# Mutating a minibinder against a plant DRBM domain

The target is a DRBM domain-containing protein from flowering plants (Mesangiospermae).

Target sequence: MQVVVEVPGAAARLEKEGGPAHERNFVCSVQVDTQTGTFVTIGESMSRVKDAENSAAHKMVELLLKL

Starting binder: SVKKDYKEFEEKMEELVELAKGSEEYKPLGKQLETGFKKLKKKDLDPEIKEAALKILLKQLSNLIEDLKEKIKKKKKQ

This is the structural model for those sequences.
Amino acid sequence: MQVVVEVPGAAARLEKEGGPAHERNFVCSVQVDTQTGTFVTIGESMSRVKDAENSAAHKMVELLLKL
Amino acid sequence: SVKKDYKEFEEKMEELVELAKGSEEYKPLGKQLETGFKKLKKKDLDPEIKEAALKILLKQLSNLIEDLKEKIKKKKKQ
């Protein structure tokens, strides 16, 4: 389905959140579900949730390209 | 369709390149996305896998463009 902000069968999740208020740390994961299996990547710790999501998404693209 | 998404990615990448001409921060990020896109187009992957990867790349590119546009807008308001 093209209307979902994420890829169909893919989801981003906030896994960790921490640090003092002016030095926040976020870690996200991305999960993709396919007929052949479920793939999960965990991104780098980032100061912004969007950047943490992007980190996990980048790792997912690299993982998928190796299949 | 994958063909439509390829065209969309290429069009958005041209937009990013134009917007990022003065930005050393955004050029490497754009190049990373372009590299992934070129590898994706070349690889013989399961169509479901190829579609998933392309949609992720499109989302990342759209987010990057939106970020850059917001920064440009903030600069103009000052």
């Amino acid at each position: 389905m093209q209307v979902v902000v994420e890829v169909p069968g893919a989801a981003a999740r906030l896994e960790k959140e921490g640090g003092p208020a002016h030095e926040r740390n976020f870690v996200c994961s991305v999960q993709v579900d396919t007929q052949t299996g479920t793939f999960v990547t965990i991104g780098e710790s980032m100061s912004r949730v969007k950047d943490a999501e992007n980190s996990a998404a980048h790792k997912m693209v690299e993982l998928l390209l190796k299949l | 369709s994958v063909k439509k998404d390829y065209k969309e990615f290429e069009e958005k990448m041209e937009e990013l390149v134009e917007l990022a001409k003065g930005s050393e921060e955004y050029k490497p990020l754009g190049k990373q996305l372009e590299t992934g896109f070129k590898k994706l187009k070349k690889k013989d992957l399961d169509p479901e896998i190829k579609e998933a990867a392309l949609k992720i790349l499109l989302k990342q590119l759209s987010n990057l463009i939106e970020d850059l546009k917001e920064k440009i807008k903030k600069k103009k308001k000052q």

The 78-residue binder lies against a target helix. From binder helix 2 and the following loop, Q32 hydrogen-bonds to target H58, while K39, L40, K43 and L45 gather around target L65. Binder helix 3 runs from E48, at target T34 and Q35, past target L64 and V61 to Q60, at target N54.

All structures and binding changes here are computed, not measured. Each round mutates the best design so far, called the parent.

## Round 1: K55A

Binder K55, in helix 3, rests against target V7. The model predicts unaltered binding for K55A. Alanine only grazes target V7 and P8, but binder K59 now reaches V7, which may compensate. The parent stays.

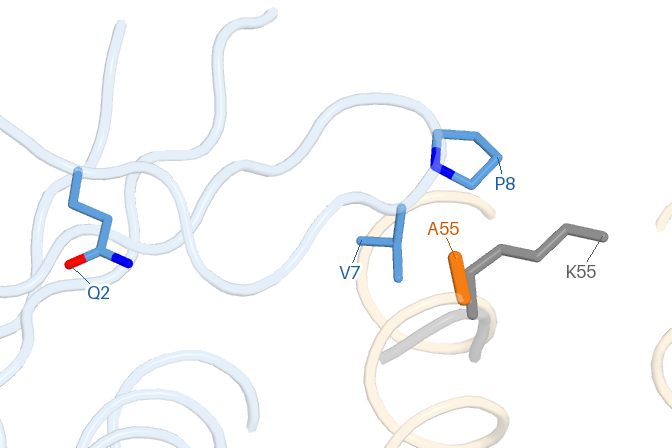
K55A near target V7 and P8, with the old side chain gray, the new one orange and target residues blue. Dashes in these pictures mark polar contacts in a single prediction; the text goes by what most predictions agree on, which may be fewer bonds.

## Round 2: G36S, L40Q and L45V

Binder L40 and L45 pack against target L65, which G36 just brushes. After these mutations, the binder is expected to show a large loss in affinity. No reliable pose emerges. A polar glutamine and a shorter valine could spoil the greasy cover over target L65, although the three changes cannot be separated.

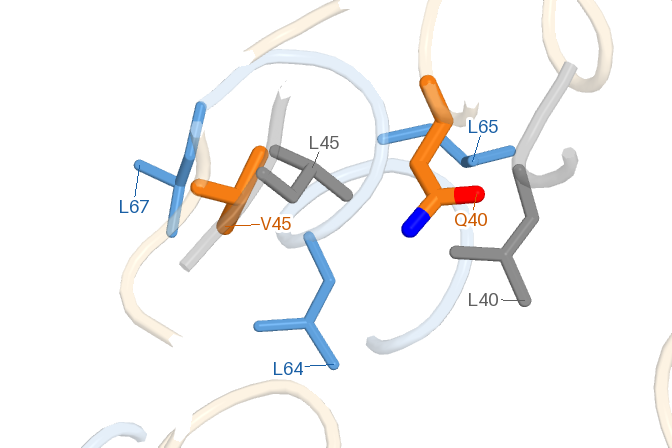
L40Q and L45V beside target L64, L65 and L67.

## Round 3: K39R, E48R and A53L

Binder K39 touches target L65, and A53 touches target L64. Binder E48 lies against target T34 and Q35, hydrogen-bonding to the Q35 backbone. The variant's predicted affinity comes out far behind the parent's. The model cannot place it confidently. Crowding at position 53 and loss of the glutamate's hydrogen bond are both plausible causes.

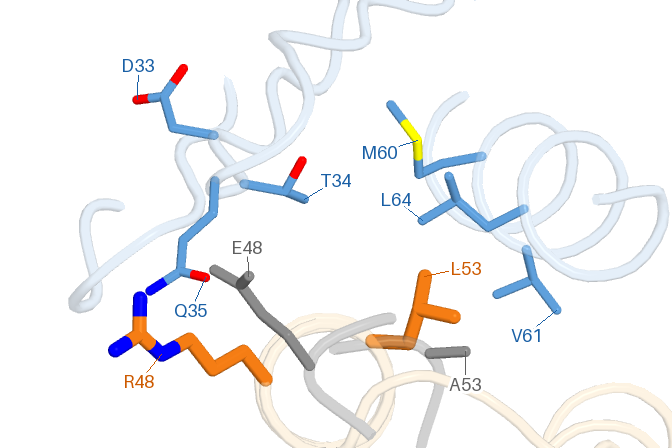
A53L and E48R with target T34, Q35 and L64.

## Round 4: A52I

Binder A52, in helix 3, barely reaches target V7, V32 and L64. A52I is predicted to improve binding. Isoleucine packs against target V32, probably filling hydrophobic space that alanine leaves empty. Binder I56 also trades target M60 for A10, and binder D67 gains a salt bridge to target R48. This variant becomes the parent.

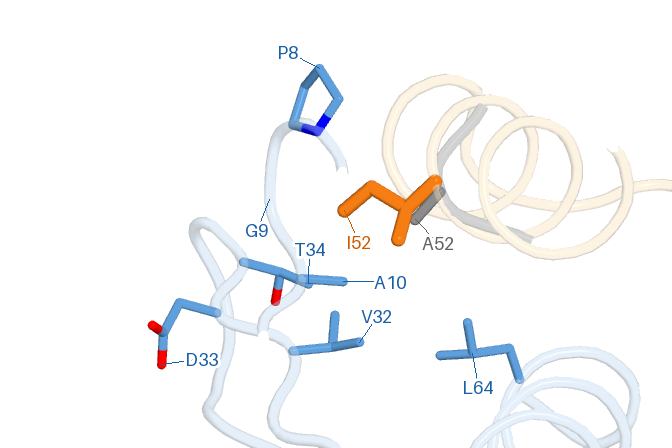
A52I among target A10, V32 and L64.

## Round 5: Q60N

Binder Q60 hydrogen-bonds to target N54 and leans on target A57. The Q60N variant probably binds worse, according to the model. Asparagine makes only glancing contact with target N54, A57 and H58. It keeps the amide but is one carbon shorter, apparently too short for the hydrogen bond.

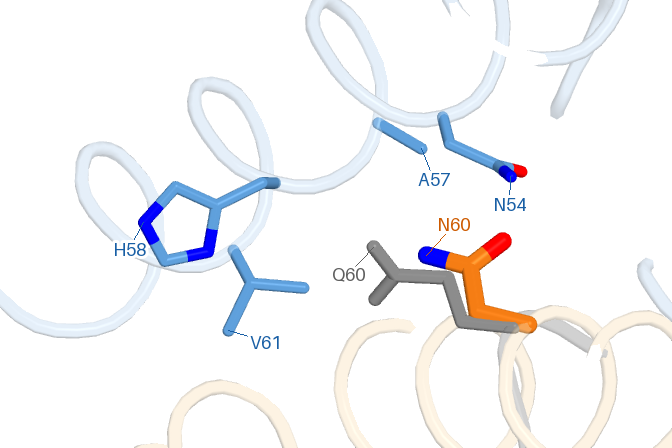
Q60N facing target N54, A57 and H58.

## Round 6: K55A

Binder K55 still contacts target V7 in the parent carrying I52. Model output for K55A on this background is essentially unchanged binding. Alanine hardly touches V7, suggesting that the lysine's contact contributes little. The mutation is not kept.

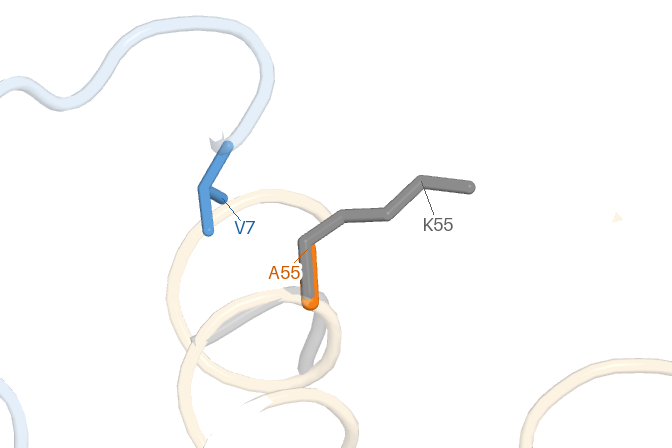
K55A next to target V7.

## Round 7: E48S, I52M and Q60S

Binder E48 holds target T34 and Q35, I52 meets target V32, and Q60 bonds to target N54. With these mutations, the binder is expected to lose much of the parent's affinity. Methionine retains V32, but S48 has no lasting contact and S60 scarcely reaches its partners. Binder D67 also loses a salt bridge to target K50. Shortening two hydrogen-bonding side chains is a likely cause, though neither is isolated.

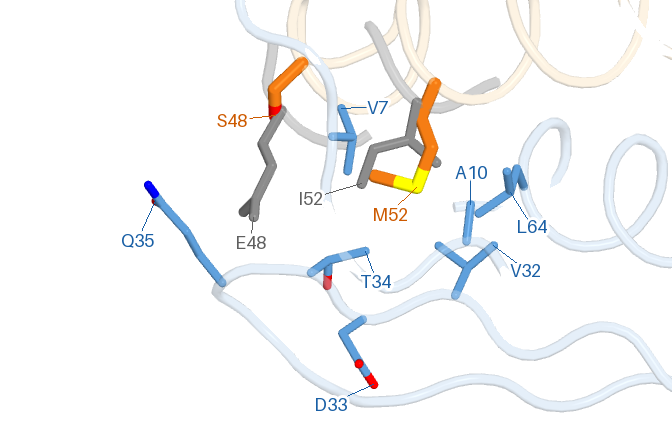
I52M and E48S near target V32, T34 and Q35.

## Round 8: I49M

Binder I49, early in helix 3, nestles among target T34, L64 and L67. The computed affinity of I49M falls behind the parent's. Methionine keeps T34 and L67 and reaches target F39, but gives up L64. A compact, branched side chain seems to fit better than a long, flexible one.

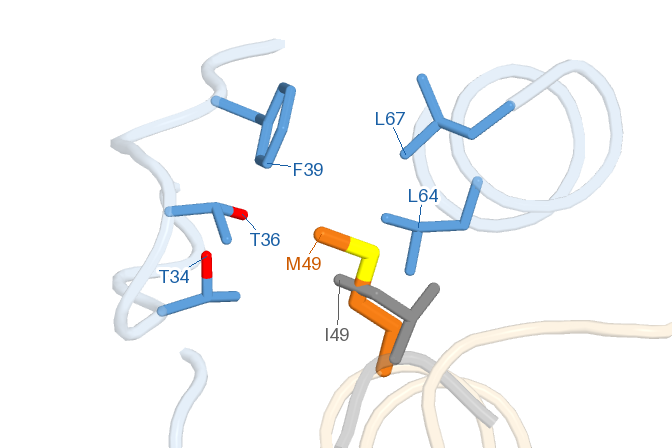
I49M among target T34, F39, L64 and L67.

## Round 9: L40F

Binder L40, in helix 2, sits against target L65. L40F weakens predicted binding severely. No dependable pose remains to inspect. Phenylalanine is also hydrophobic, so the likely problem is shape: its ring may not fit where leucine does.

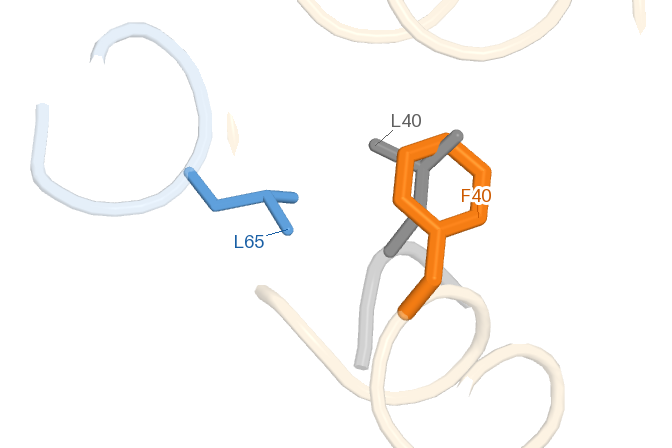
L40F beside target L65.

## Round 10: I49T

The parent's I49 spans target T34, L64 and L67. In the model, the I49T variant probably binds less well. Threonine retains only L64, while binder L45 picks up L67. Branching alone is evidently not enough, and the site seems to need isoleucine's hydrophobic bulk too.

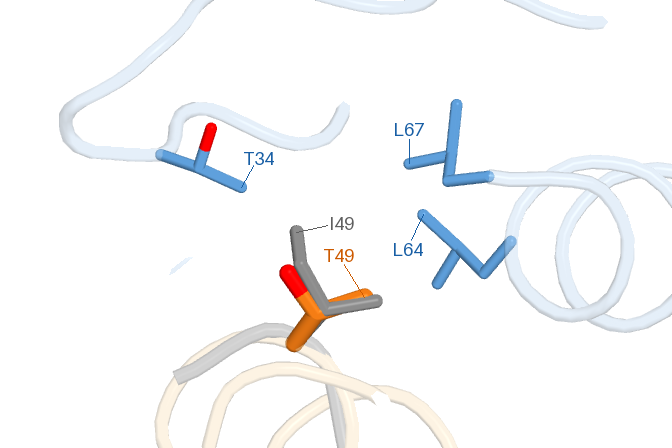
I49T with target T34, L64 and L67.

## Round 11: L57V

Binder L57, in helix 3, contacts target V61. The model reports about the same binding for L57V. Valine preserves that contact, so a smaller hydrophobic residue appears sufficient. The parent keeps leucine.

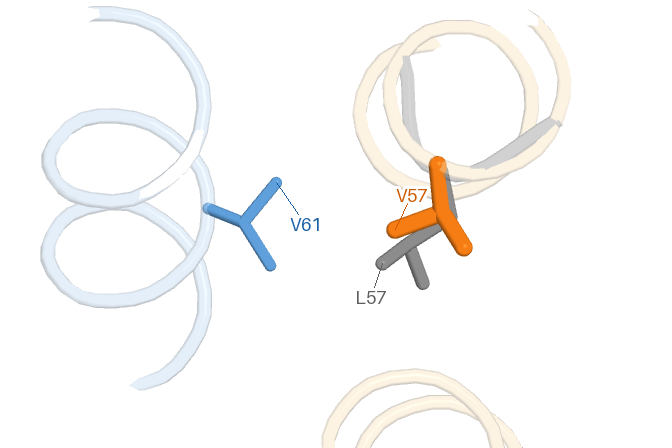
L57V against target V61.

## Round 12: E48T, A53L and K55V

Binder E48 engages target T34 and Q35, A53 meets target L64, and K55 meets target V7. After these mutations, the binder is predicted to suffer a large drop in affinity. Its placement is uncertain. As in round 3, E48 is replaced while position 53 grows, and either could be responsible.

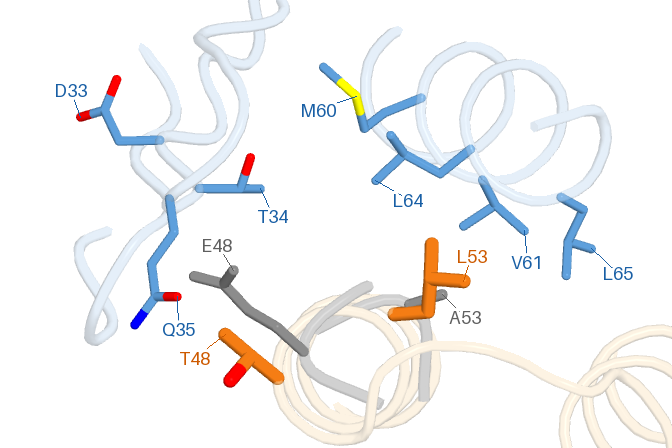
A53L and E48T near target T34, Q35 and L64.

## Round 13: L45M, I52S and L57N

Binder L45, I52 and L57 cover target L65, V32 and V61, respectively. This variant's modelled affinity comes out far below the parent's. The model settles on no trustworthy pose. Two polar replacements facing valines plausibly cost hydrophobic packing, but L45M may contribute too.

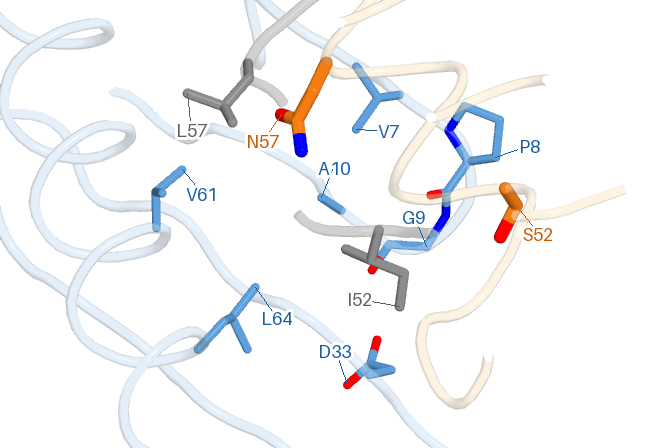
I52S and L57N, with the variant laid onto the parent's pose, near target V7, A10, V61 and L64.

## Round 14: I52E

Binder I52 packs against V32 on a target strand. I52E is predicted to weaken binding. Glutamate still touches V32, but the salt bridge from binder D67 to target R48 disappears. Placing a carboxylate in nonpolar surroundings probably costs favorable contact with water, so touching the same residue need not be equally useful.

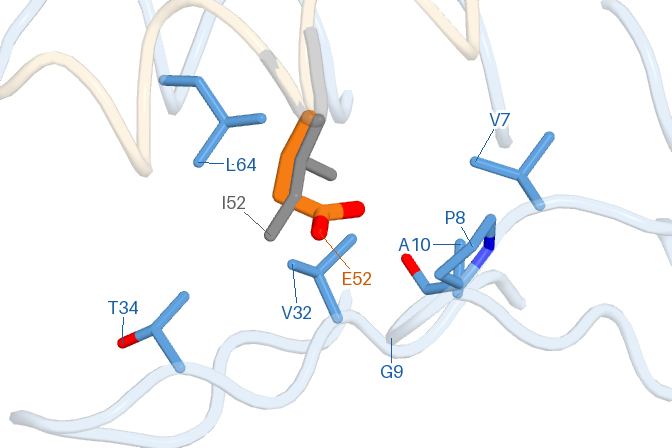
I52E among target A10, V32 and L64.

## Round 15: K55N, L57K and D67Q

Binder K55 touches target V7, L57 touches target V61, and D67 forms salt bridges with target R48 and K50. The variant probably binds worse, by the model's estimate. N55 moves to target P8, K57 stays on V61, and neutral Q67 loses both bridges. Binder K39 gains a bridge to target E62, while binder A53 leaves target L64. Lost charge pairing and a lysine at a hydrophobic site could each matter.

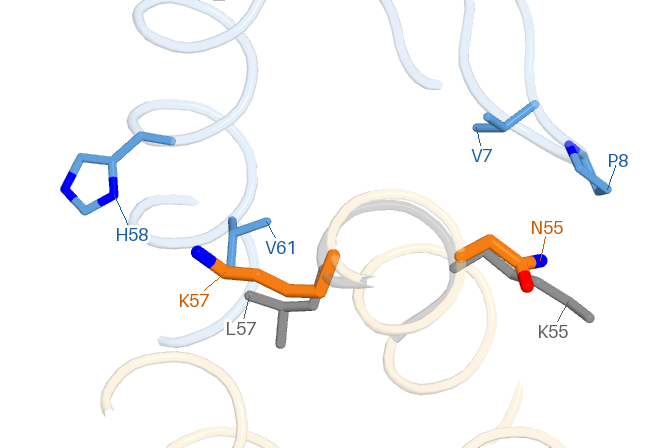
K55N and L57K with target V7, P8 and V61.

## Round 16: K43R

Binder K43, in the loop, hydrogen-bonds to the backbone of target L65. Model output for K43R shows no appreciable change in binding. Arginine keeps the bond and adds packing on L65, while binder I56 loses target A10. Either long, basic donor seems to serve. The parent retains lysine.

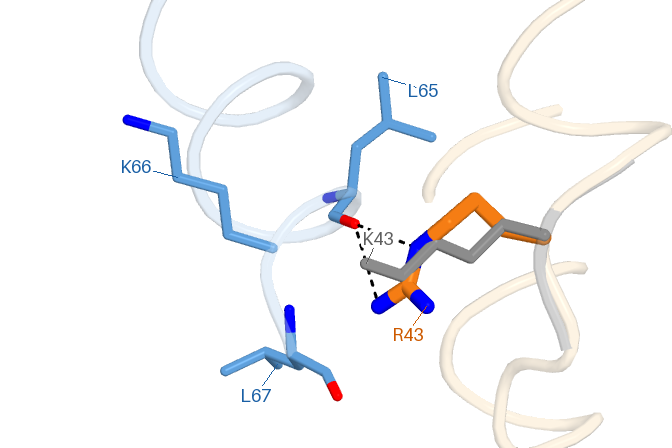
K43R beside target L65, K66 and L67.

## Round 17: I49L, I56L and Q60F

Binder I49 contacts target T34, L64 and L67; I56 contacts target A10, A57 and V61; and Q60 bonds to target N54. After these mutations, computed affinity falls far below the parent's. L49 loses L67, L56 exchanges A10 for target M60, and F60 touches N54 without a hydrogen bond. Binder N63 now bonds to N54, but binder E48 loses its bond to target Q35. Earlier single mutations make positions 49 and 60 the main suspects.

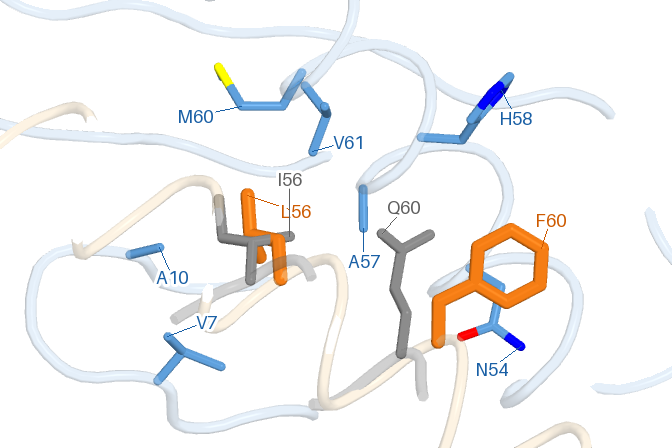
I56L and Q60F near target N54, A57, M60 and V61.

## Round 18: K4R, K55A and I56L

Binder K4, in helix 1, has no stable target contact. K55 rests on target V7, and I56 on target A10, A57 and V61. The variant's predicted affinity comes out ahead, and it becomes the parent.

R4 remains out of contact, A55 packs against V7, and L56 sits on target M60 and V61. Binder Q60 switches to a backbone hydrogen bond with target N54 and touches target H58. Binder N63 also bonds to N54, while D67 loses its bridge to target K50. Since K55A alone changes little, repacking around L56 is a reasonable explanation, but no variant isolates it.

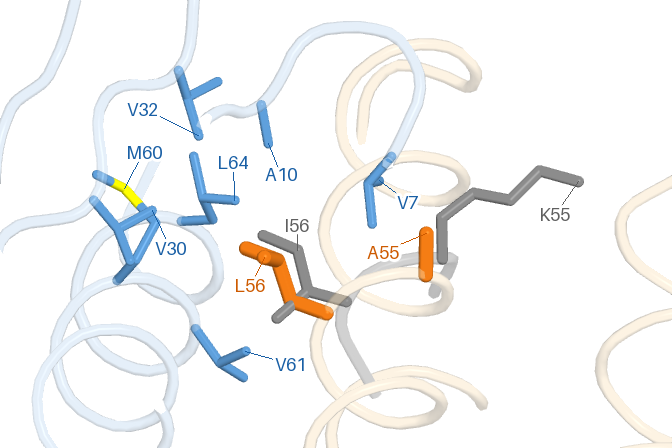
I56L and K55A with target V7, M60 and V61.

## The final design

The best design comes from round 18 and carries K4R, A52I, K55A and I56L. It is predicted to bind better than the start, with a confidently modelled interface.

Final binder: SVKRDYKEFEEKMEELVELAKGSEEYKPLGKQLETGFKKLKKKDLDPEIKEIALALLLKQLSNLIEDLKEKIKKKKKQ

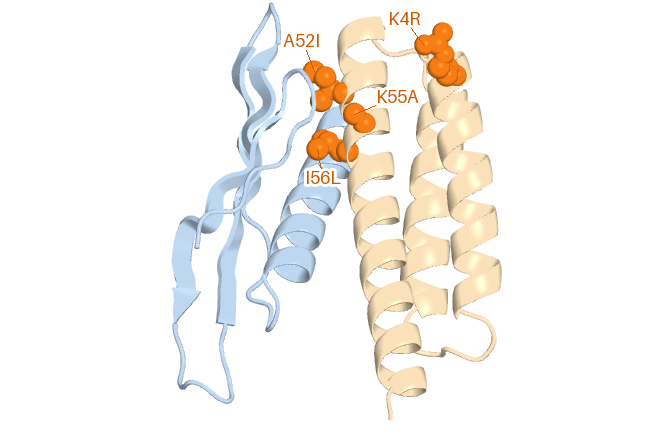
The final complex, with the target pale blue, the binder pale orange and side chains that differ from the start as orange spheres.

## What this target wants

The predictions favor closely fitted hydrophobic side chains at the center. On the binder, these are L40 and L45 over target L65, I49 among target T34, L64 and L67, and I52 against target V32. Leucine at binder 56 and leucine or valine at 57 cover target V61. Alanine remains the safer choice at binder 53, although it is never varied alone.

Around this core, the predictions favor polar residues with enough reach: binder Q60 at target N54, and lysine or arginine at 43 for the target L65 backbone. Binder E48 at the target Q35 backbone and D67 near target R48 also look worth keeping, though that evidence comes from combined mutations. Binder 55 tolerates lysine or alanine.

The changes to avoid, on these predictions, are phenylalanine at binder 40, methionine or threonine at 49, a negative charge at 52, and a shorter side chain at 60.